# Fitting two helices to a thioredoxin domain

A surface that mixes greasy side chains with charges and exposed backbone poses an awkward chemical problem. A binder has to cover the nonpolar parts without cutting polar groups off from water and leaving them unpaired. This site, on a thioredoxin domain-containing protein from Bacillales, presented such a mixture: aromatic rings on strands, beside loops carrying isoleucines, glutamines and aspartates.

Target sequence: MKKLLSAFVMIGALLLAGCGQQGIVDPLNWPVEEFEFVNQEGQNFGLDDLEGKIWVADFIFTNCPDICPPMTANMLKLQDMVKEENLDNVEFISFSVDPEVDKPETLKEFGERFSVDFSSWNFLTGYSQKEIETFAMDNFKTIVQKPENGDAVIHQSYFYLVDQNGQIMKSYSGLNDTPFEDIIKDIKTLQ

The binder was a 63-residue miniprotein that met this surface with two helices.

Starting sequence: GEEERRRKLAAYIRHATRVVELTAKLLQEAIDDGGENDPQLVEHVRQQLIDATAHLARLKAQQ

Backbone model:
Amino acid sequence: MKKLLSAFVMIGALLLAGCGQQGIVDPLNWPVEEFEFVNQEGQNFGLDDLEGKIWVADFIFTNCPDICPPMTANMLKLQDMVKEENLDNVEFISFSVDPEVDKPETLKEFGERFSVDFSSWNFLTGYSQKEIETFAMDNFKTIVQKPENGDAVIHQSYFYLVDQNGQIMKSYSGLNDTPFEDIIKDIKTLQ
Amino acid sequence: GEEERRRKLAAYIRHATRVVELTAKLLQEAIDDGGENDPQLVEHVRQQLIDATAHLARLKAQQ
């Protein structure tokens, strides 16, 4: 009786511990299509370089004075938190939405102004405007549109969490009330 | 100066208005394409519209 009760309690404790760690709740599960672009160092960078890694993505351009500087500051804070938490295999990807203006060296200078750590953060270009507008809608379900009249590129202000298999799991505000602690918790859940 | 600030703010408002318009169109398209097949997409785009509208309202409050 006492040994059977002790075994029952031990089994119950193991089940409770196992039930406390589940996946992302209601994940989007949007696959990212294969891509091969160019980073701020002028190097090829594609989805294959992200295989097995968790990554956080946004869409920015260097001539965006309204929302992109605060978005980049927020992503830098997230990069710093990932380091402070000792989370390995986490990358940051910023897709330029104005690739005709944002050349690799322009993106490098932009990241330097924010003191980003380029060892785990890539700023991407090397595609056409039509390519990024289609890519953003098809994969991230987000609007990118460069107006013909020379006005600033239209885009939205989200961060996207992507798992080790290239599946978009969740999106978050990248501008106002960015939920840093929730993002870190979700990254830990995916590891 | 103040005149330059007003010009920049007007450009930001015009830009944010266009984001609201395009996001509303995207939401309607998601609903029309059978939102029952991907209800997470419809809800996701609805939240995008809410956020874009709030951003536009914050900009207009600065006029």
């Amino acid at each position: 009786m006492k040994k059977l009760l002790s075994a029952f309690v031990m089994i119950g404790a193991l089940l409770l511990a196992g039930c406390g760690q589940q996946g992302i709740v209601d994940p989007l599960n949007w696959p990212v299509e294969e891509f091969e672009f160019v980073n701020q160092e002028g190097q090829n960078f594609g989805l294959d370089d992200l295989e097995g890694k968790i990554w956080v993505a946004d869409f920015i351009f260097t001539n965006c004075p309204d929302i992109c500087p605060p978005m980049t500051a927020n992503m830098l804070k997230l990069q710093d938190m990932v380091k402070e938490e000792n989370l390995d295999n986490v990358e940051f990807i910023s897709f330029s939405v104005d690739p005709e203006v944002d050349k690799p060296e322009t993106l490098k200078e932009f990241g330097e102004r924010f003191s980003v750590d380029f060892s785990s953060w890539n700023f991407l270009t090397g595609y056409s405007q039509k390519e990024i507008e289609t890519f953003a809608m098809d994969n991230f379900k987000t609007i990118v549109q460069k107006p013909e009249n020379g006005d600033a590129v239209i885009h939205q202000s989200y961060f996207y969490l992507v798992d080790q298999n290239g599946q978009i799991m969740k999106s978050y505000s990248g501008l106002n009330d960015t939920p840093f602690e929730d993002i870190i918790k979700d990254i830990k859940t995916l590891q | 100066g103040e005149e330059e600030r007003r010009r920049k703010l007007a450009a930001y408002i015009r830009h944010a208005t266009r984001v609201v318009e395009l996001t509303a169109k995207l939401l309607q398209e998601a609903i029309d394409d059978g939102g029952e097949n991907d209800p997470q997409l419809v809800e996701h785009v609805r939240q995008q519209l809410i956020d874009a509208t709030a951003h536009l309202a914050r900009l207009k409050a600065q006029q």

All structures, and the effect of every swap, were predicted by a model rather than measured. Each candidate was built on the best design so far, called the baseline, and compared with it.

## Helix 1 along the target's loops

The first candidate, R18M, performed on a par with the baseline in silico. Arginine and methionine at this helix 1 position both rested against the target's I154, and elsewhere the binder's Q47 gained a backbone hydrogen bond with target Y158. Arginine has a nonpolar stalk beneath its charged tip, so methionine plausibly offered I154 a similar surface. R18 was kept.

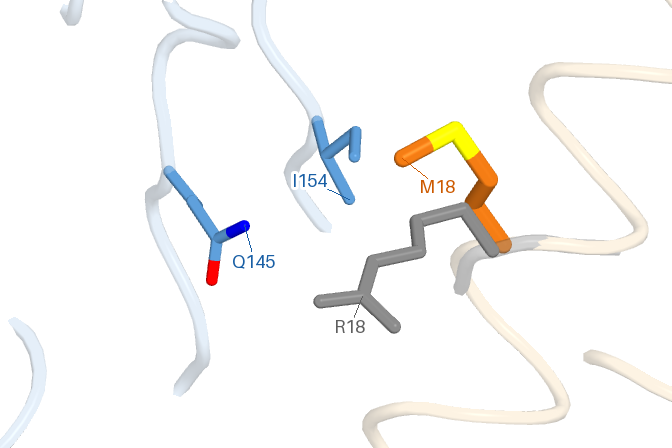
R18M beside target Q145 and I154, with the old side chain in gray, the new one in orange and target residues in blue. The close-ups each come from a single predicted structure, whose polar contacts are dashed; a bond that most other predictions lack is treated as absent in the text.

Y12A, nearer the start of helix 1, also left the ranking essentially unchanged. The tyrosine had lain against target P65 and D66, whereas alanine only grazed D66. Cutting a side chain back to a methyl group shows what the rest of it contributes, and this ring apparently added little. The baseline retained Y12.

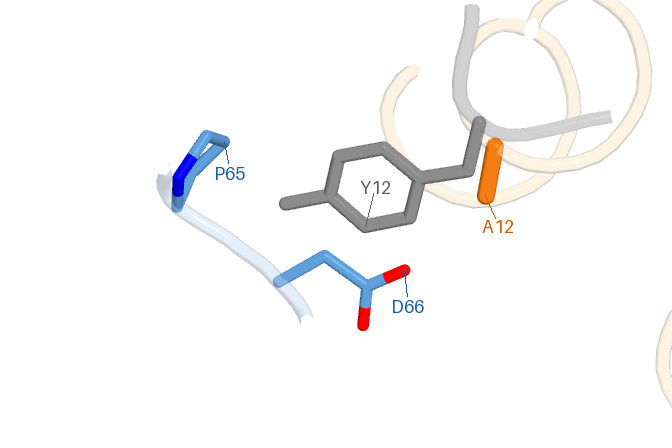
Y12A next to target P65 and D66.

With L22Y, the candidate tied the baseline and was set aside. Like leucine, tyrosine reached from helix 1 to target I143, Q145 and I154. The salt bridge to target D151 passed from binder R14 to R18, binder Q47 gained a backbone hydrogen bond with target Y158, and binder Q40 lost its bond to the backbone of target D26. There seemed to be room for a ring, but no net reward.

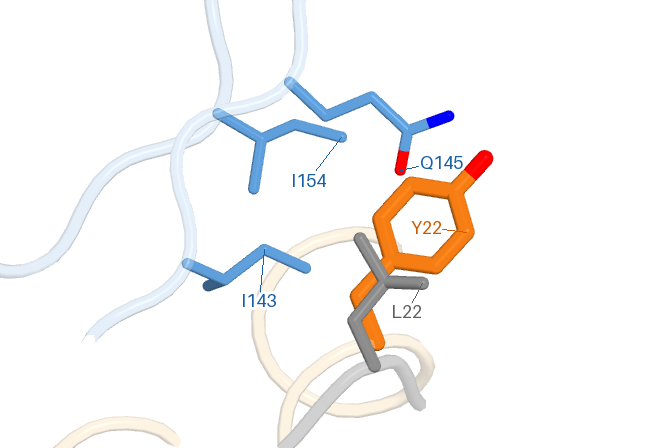
L22Y among target I143, Q145 and I154.

## Helix 2 and the aromatic strands

R58Q made no appreciable difference in silico and was not adopted. Both side chains, near the far end of helix 2, merely brushed target N176, which suggested that the charge mattered little there. A hydrogen bond between binder H44 and target S171 also disappeared without evident cost.

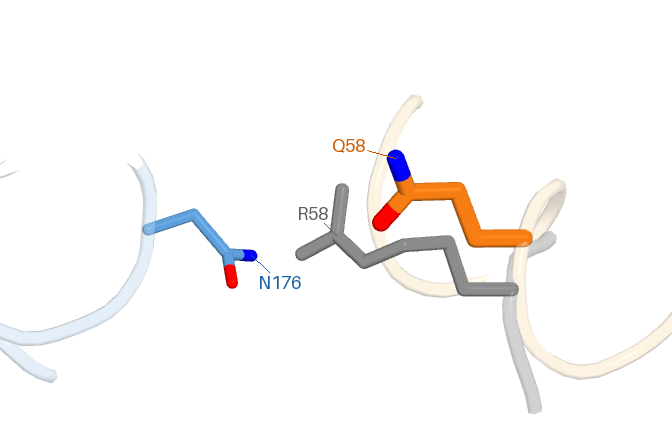
R58Q near target N176.

The next candidate combined L41Q with D51M, both on helix 2, and underperformed the baseline. Leucine had touched target W30 and K141, but glutamine kept only K141. Methionine replaced aspartate's hydrogen bond to target Y158 with packing against Y158 and S173. Elsewhere, binder H44 gained contact with target K141, and binder R14 lost its salt bridge to target D151. Either uncovering the tryptophan or depriving the tyrosine of a polar partner could have been costly, but the two swaps were never tested apart. Both were dropped.

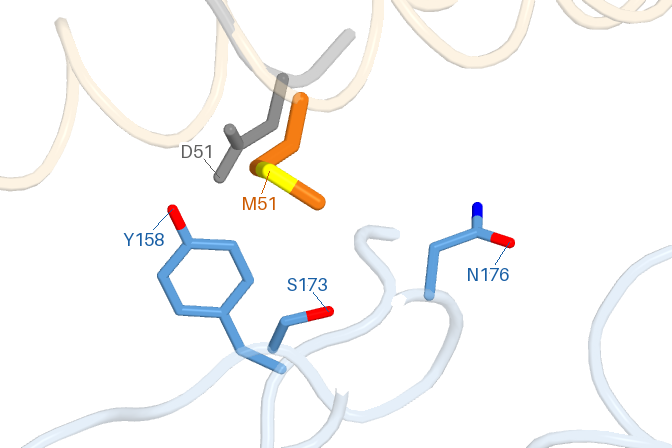
D51M with target Y158, S173 and N176.

## Helix 1 beside the loop aspartates

Y12S came out level with the baseline. Serine formed a hydrogen bond to target D66 in place of the ring's contacts with P65 and D66. Since tyrosine, alanine and serine all ranked alike, the position appeared permissive, and Y12 stayed.

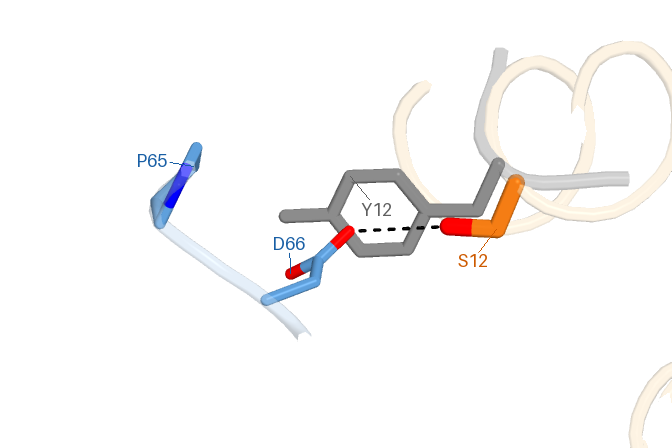
Y12S facing target P65 and D66.

H15T, a turn further along helix 1, outperformed the baseline in silico and was carried forward. Histidine had leaned on target A152 and I154 and hydrogen-bonded to the backbone of V153, while threonine only skimmed target D151, A152 and I154. These thinner contacts did not explain the gain. Perhaps the bulky, polar ring had fitted awkwardly against the loop, but that remained conjecture.

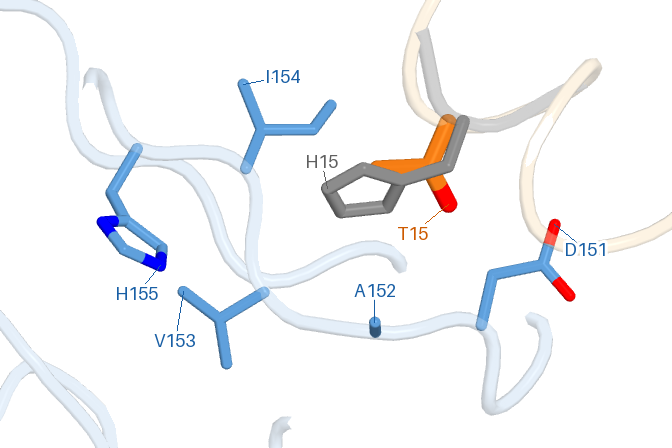
H15T alongside target D151, A152, V153, I154 and H155.

## The rim of the interface

R58K matched the new baseline and was not retained. Arginine's glancing touch on target N176 gave way to a lysine with no persistent partner, and binder Q40 lost its contact with target L28. Together with the glutamine result, this suggested that little depended on position 58.

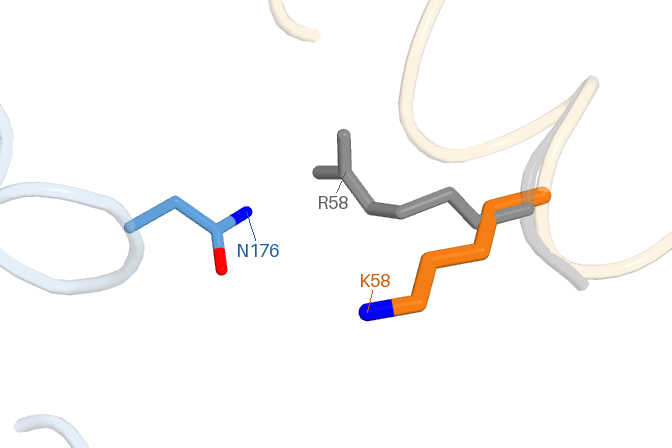
R58K in the vicinity of target N176.

The charge reversal E29K, on helix 1, neither helped nor hurt in silico. Glutamate had no lasting contact with the target, and neither did lysine. A charge surrounded by water is strongly screened, which may be why its sign made so little difference. E29 remained.

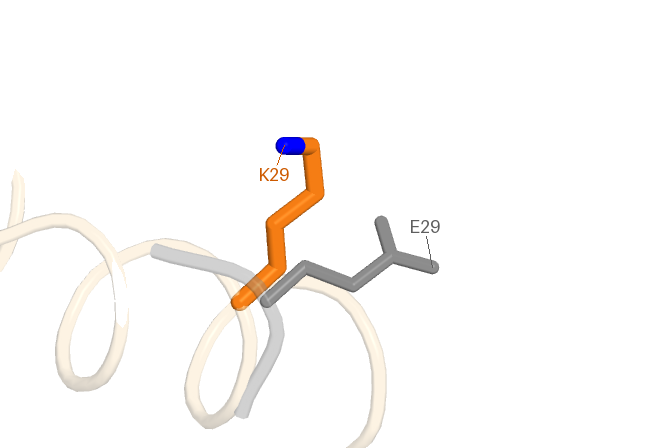
E29K, with no target residue close enough to be drawn.

## Around the target's W30 and isoleucines

The candidate carrying H44Y outperformed the baseline and replaced it. Histidine on helix 2 had sat against target W30 and hydrogen-bonded to S171. Tyrosine gave up that bond but kept W30, extended to target L28 and K141, and hydrogen-bonded to the backbone of target F140. Binder D51 also settled against target Y158. The likely advantage was tyrosine's dual character: a broad ring can cover nonpolar surface, including a lysine's stalk, while its hydroxyl pairs with exposed backbone.

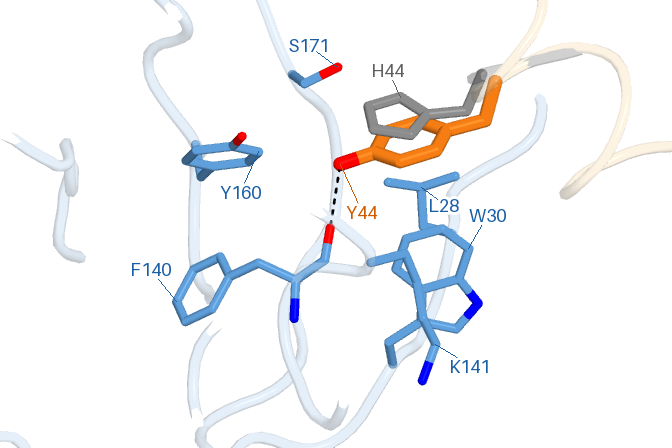
H44Y amid target L28, W30, F140, K141, Y160 and S171.

L22R ranked alongside the baseline. Leucine had contacted target I143 and I154, whereas arginine kept I143 and hydrogen-bonded to Q145. The binder also shifted on the target. Its Y12 left target P65 and D66 to lie against A152 and bond to that residue's backbone, its T15 met target Q145, and its R14 lost the salt bridge to target D151. Gains and losses apparently balanced, and L22 was kept.

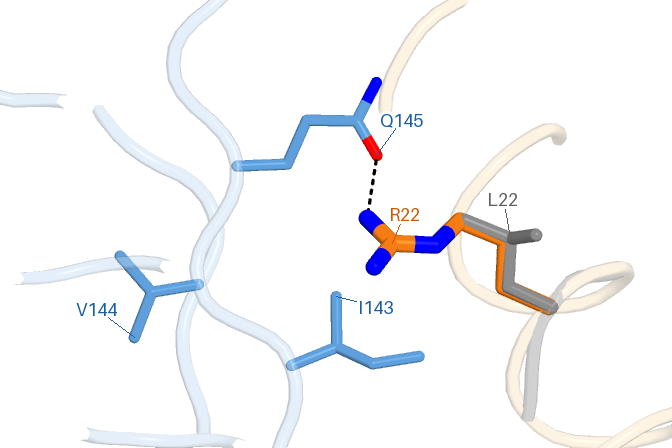
L22R with target I143, V144 and Q145, the old binder laid onto the new pose.

V19L and L26R, made together on helix 1, outperformed the baseline in silico, and both were carried forward. Valine had reached only target I154, but the longer leucine spanned I143, I154 and Q156. At position 26, arginine preserved the contact with target M137 and let go of I143. Binder T15 now rested on target I154, binder Q48 exchanged its hydrogen bond to target Q156 for packing, and binder H55 lost a hydrogen bond to target D66. Fuller coverage of the isoleucines by L19 was a plausible cause, although neither swap was tested alone and the credit belonged to the pair.

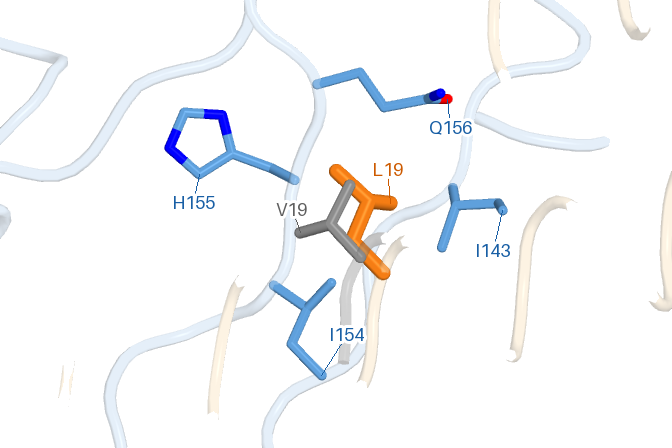
V19L opposite target I143, I154, H155 and Q156.

Pairing R18K with Y44D gave a candidate that underperformed in silico and was discarded. Lysine lay against target I154 just as arginine had. Aspartate still touched target W30 but lost L28, K141 and the hydrogen bond to the F140 backbone, while binder Q48 regained its bond to target Q156. Because position 18 had already tolerated methionine, suspicion fell on Y44D, which put a short, strongly hydrated carboxylate beside nonpolar surface. The paired swaps could not prove this.

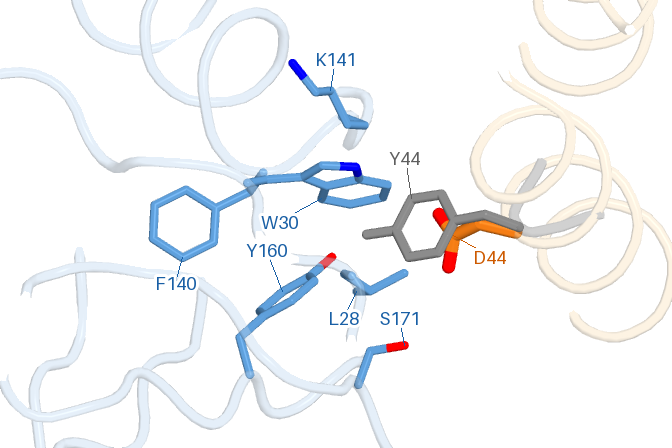
Y44D amid target L28, W30, F140, K141, Y160 and S171.

L22M drew level with the baseline and was not taken up. Methionine, flexible and similarly greasy, reproduced leucine's contacts with target I143, Q145 and I154. Every residue tried at position 22 had reached I143, so a sizeable side chain with some nonpolar surface may have been enough.

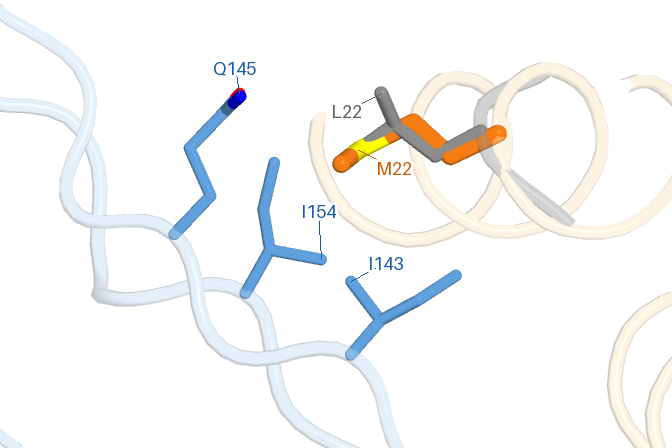
L22M beside target I143, Q145 and I154.

## The middle of helix 2

Q48T left performance in silico about where it was. Glutamine had hydrogen-bonded to the backbone of target K141 and contacted Q156 and Y158, of which the shorter threonine retained only Y158. Meanwhile, binder Y44 lost target L28 but gained hydrogen bonds to target Y160 and the K141 backbone, possibly compensating for its neighbor. Q48 stayed in place.

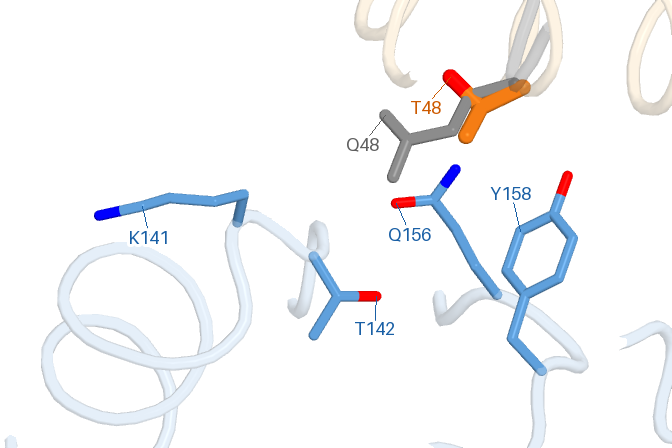
Q48T with target K141, T142, Q156 and Y158.

## The interface as a whole

The best design of the series carried H15T, V19L, L26R and H44Y. It far outperformed the starting design in silico, and its interface was predicted with confidence.

Final sequence: GEEERRRKLAAYIRTATRLVELTAKRLQEAIDDGGENDPQLVEYVRQQLIDATAHLARLKAQQ

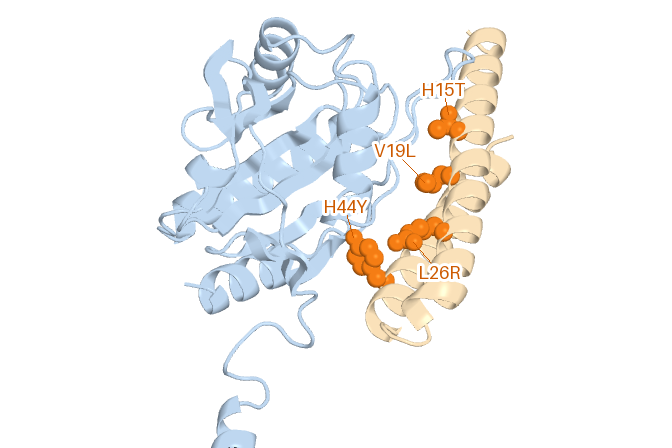
The final complex, with the target in pale blue, the binder in pale orange and side chains that differ from the start as orange spheres.

On helix 1, the predictions favored nonpolar cover for target I143 and I154, supplied by binder L19 and L22 and flanked by R18. They preferred compact threonine to histidine at position 15. Binder R26, favored jointly with L19, met target M137, while binder R14 paired with target D151. Positions 12, 22, 29 and 58 accepted every swap tried without benefiting.

On helix 2, the predictions favored tyrosine at position 44, with its ring against target L28, W30 and K141 and a hydrogen bond to the F140 backbone. Binder L41 added greasy contact with W30, polar Q40 and Q48 engaged the target's backbone, and D51 hydrogen-bonded to target Y158. The changes to avoid, each seen only within a pair of swaps, were aspartate at 44, glutamine at 41 and methionine at 51. Both underperforming candidates had withdrawn a nonpolar or aromatic side chain from target W30, so the predictions favored keeping that tryptophan covered.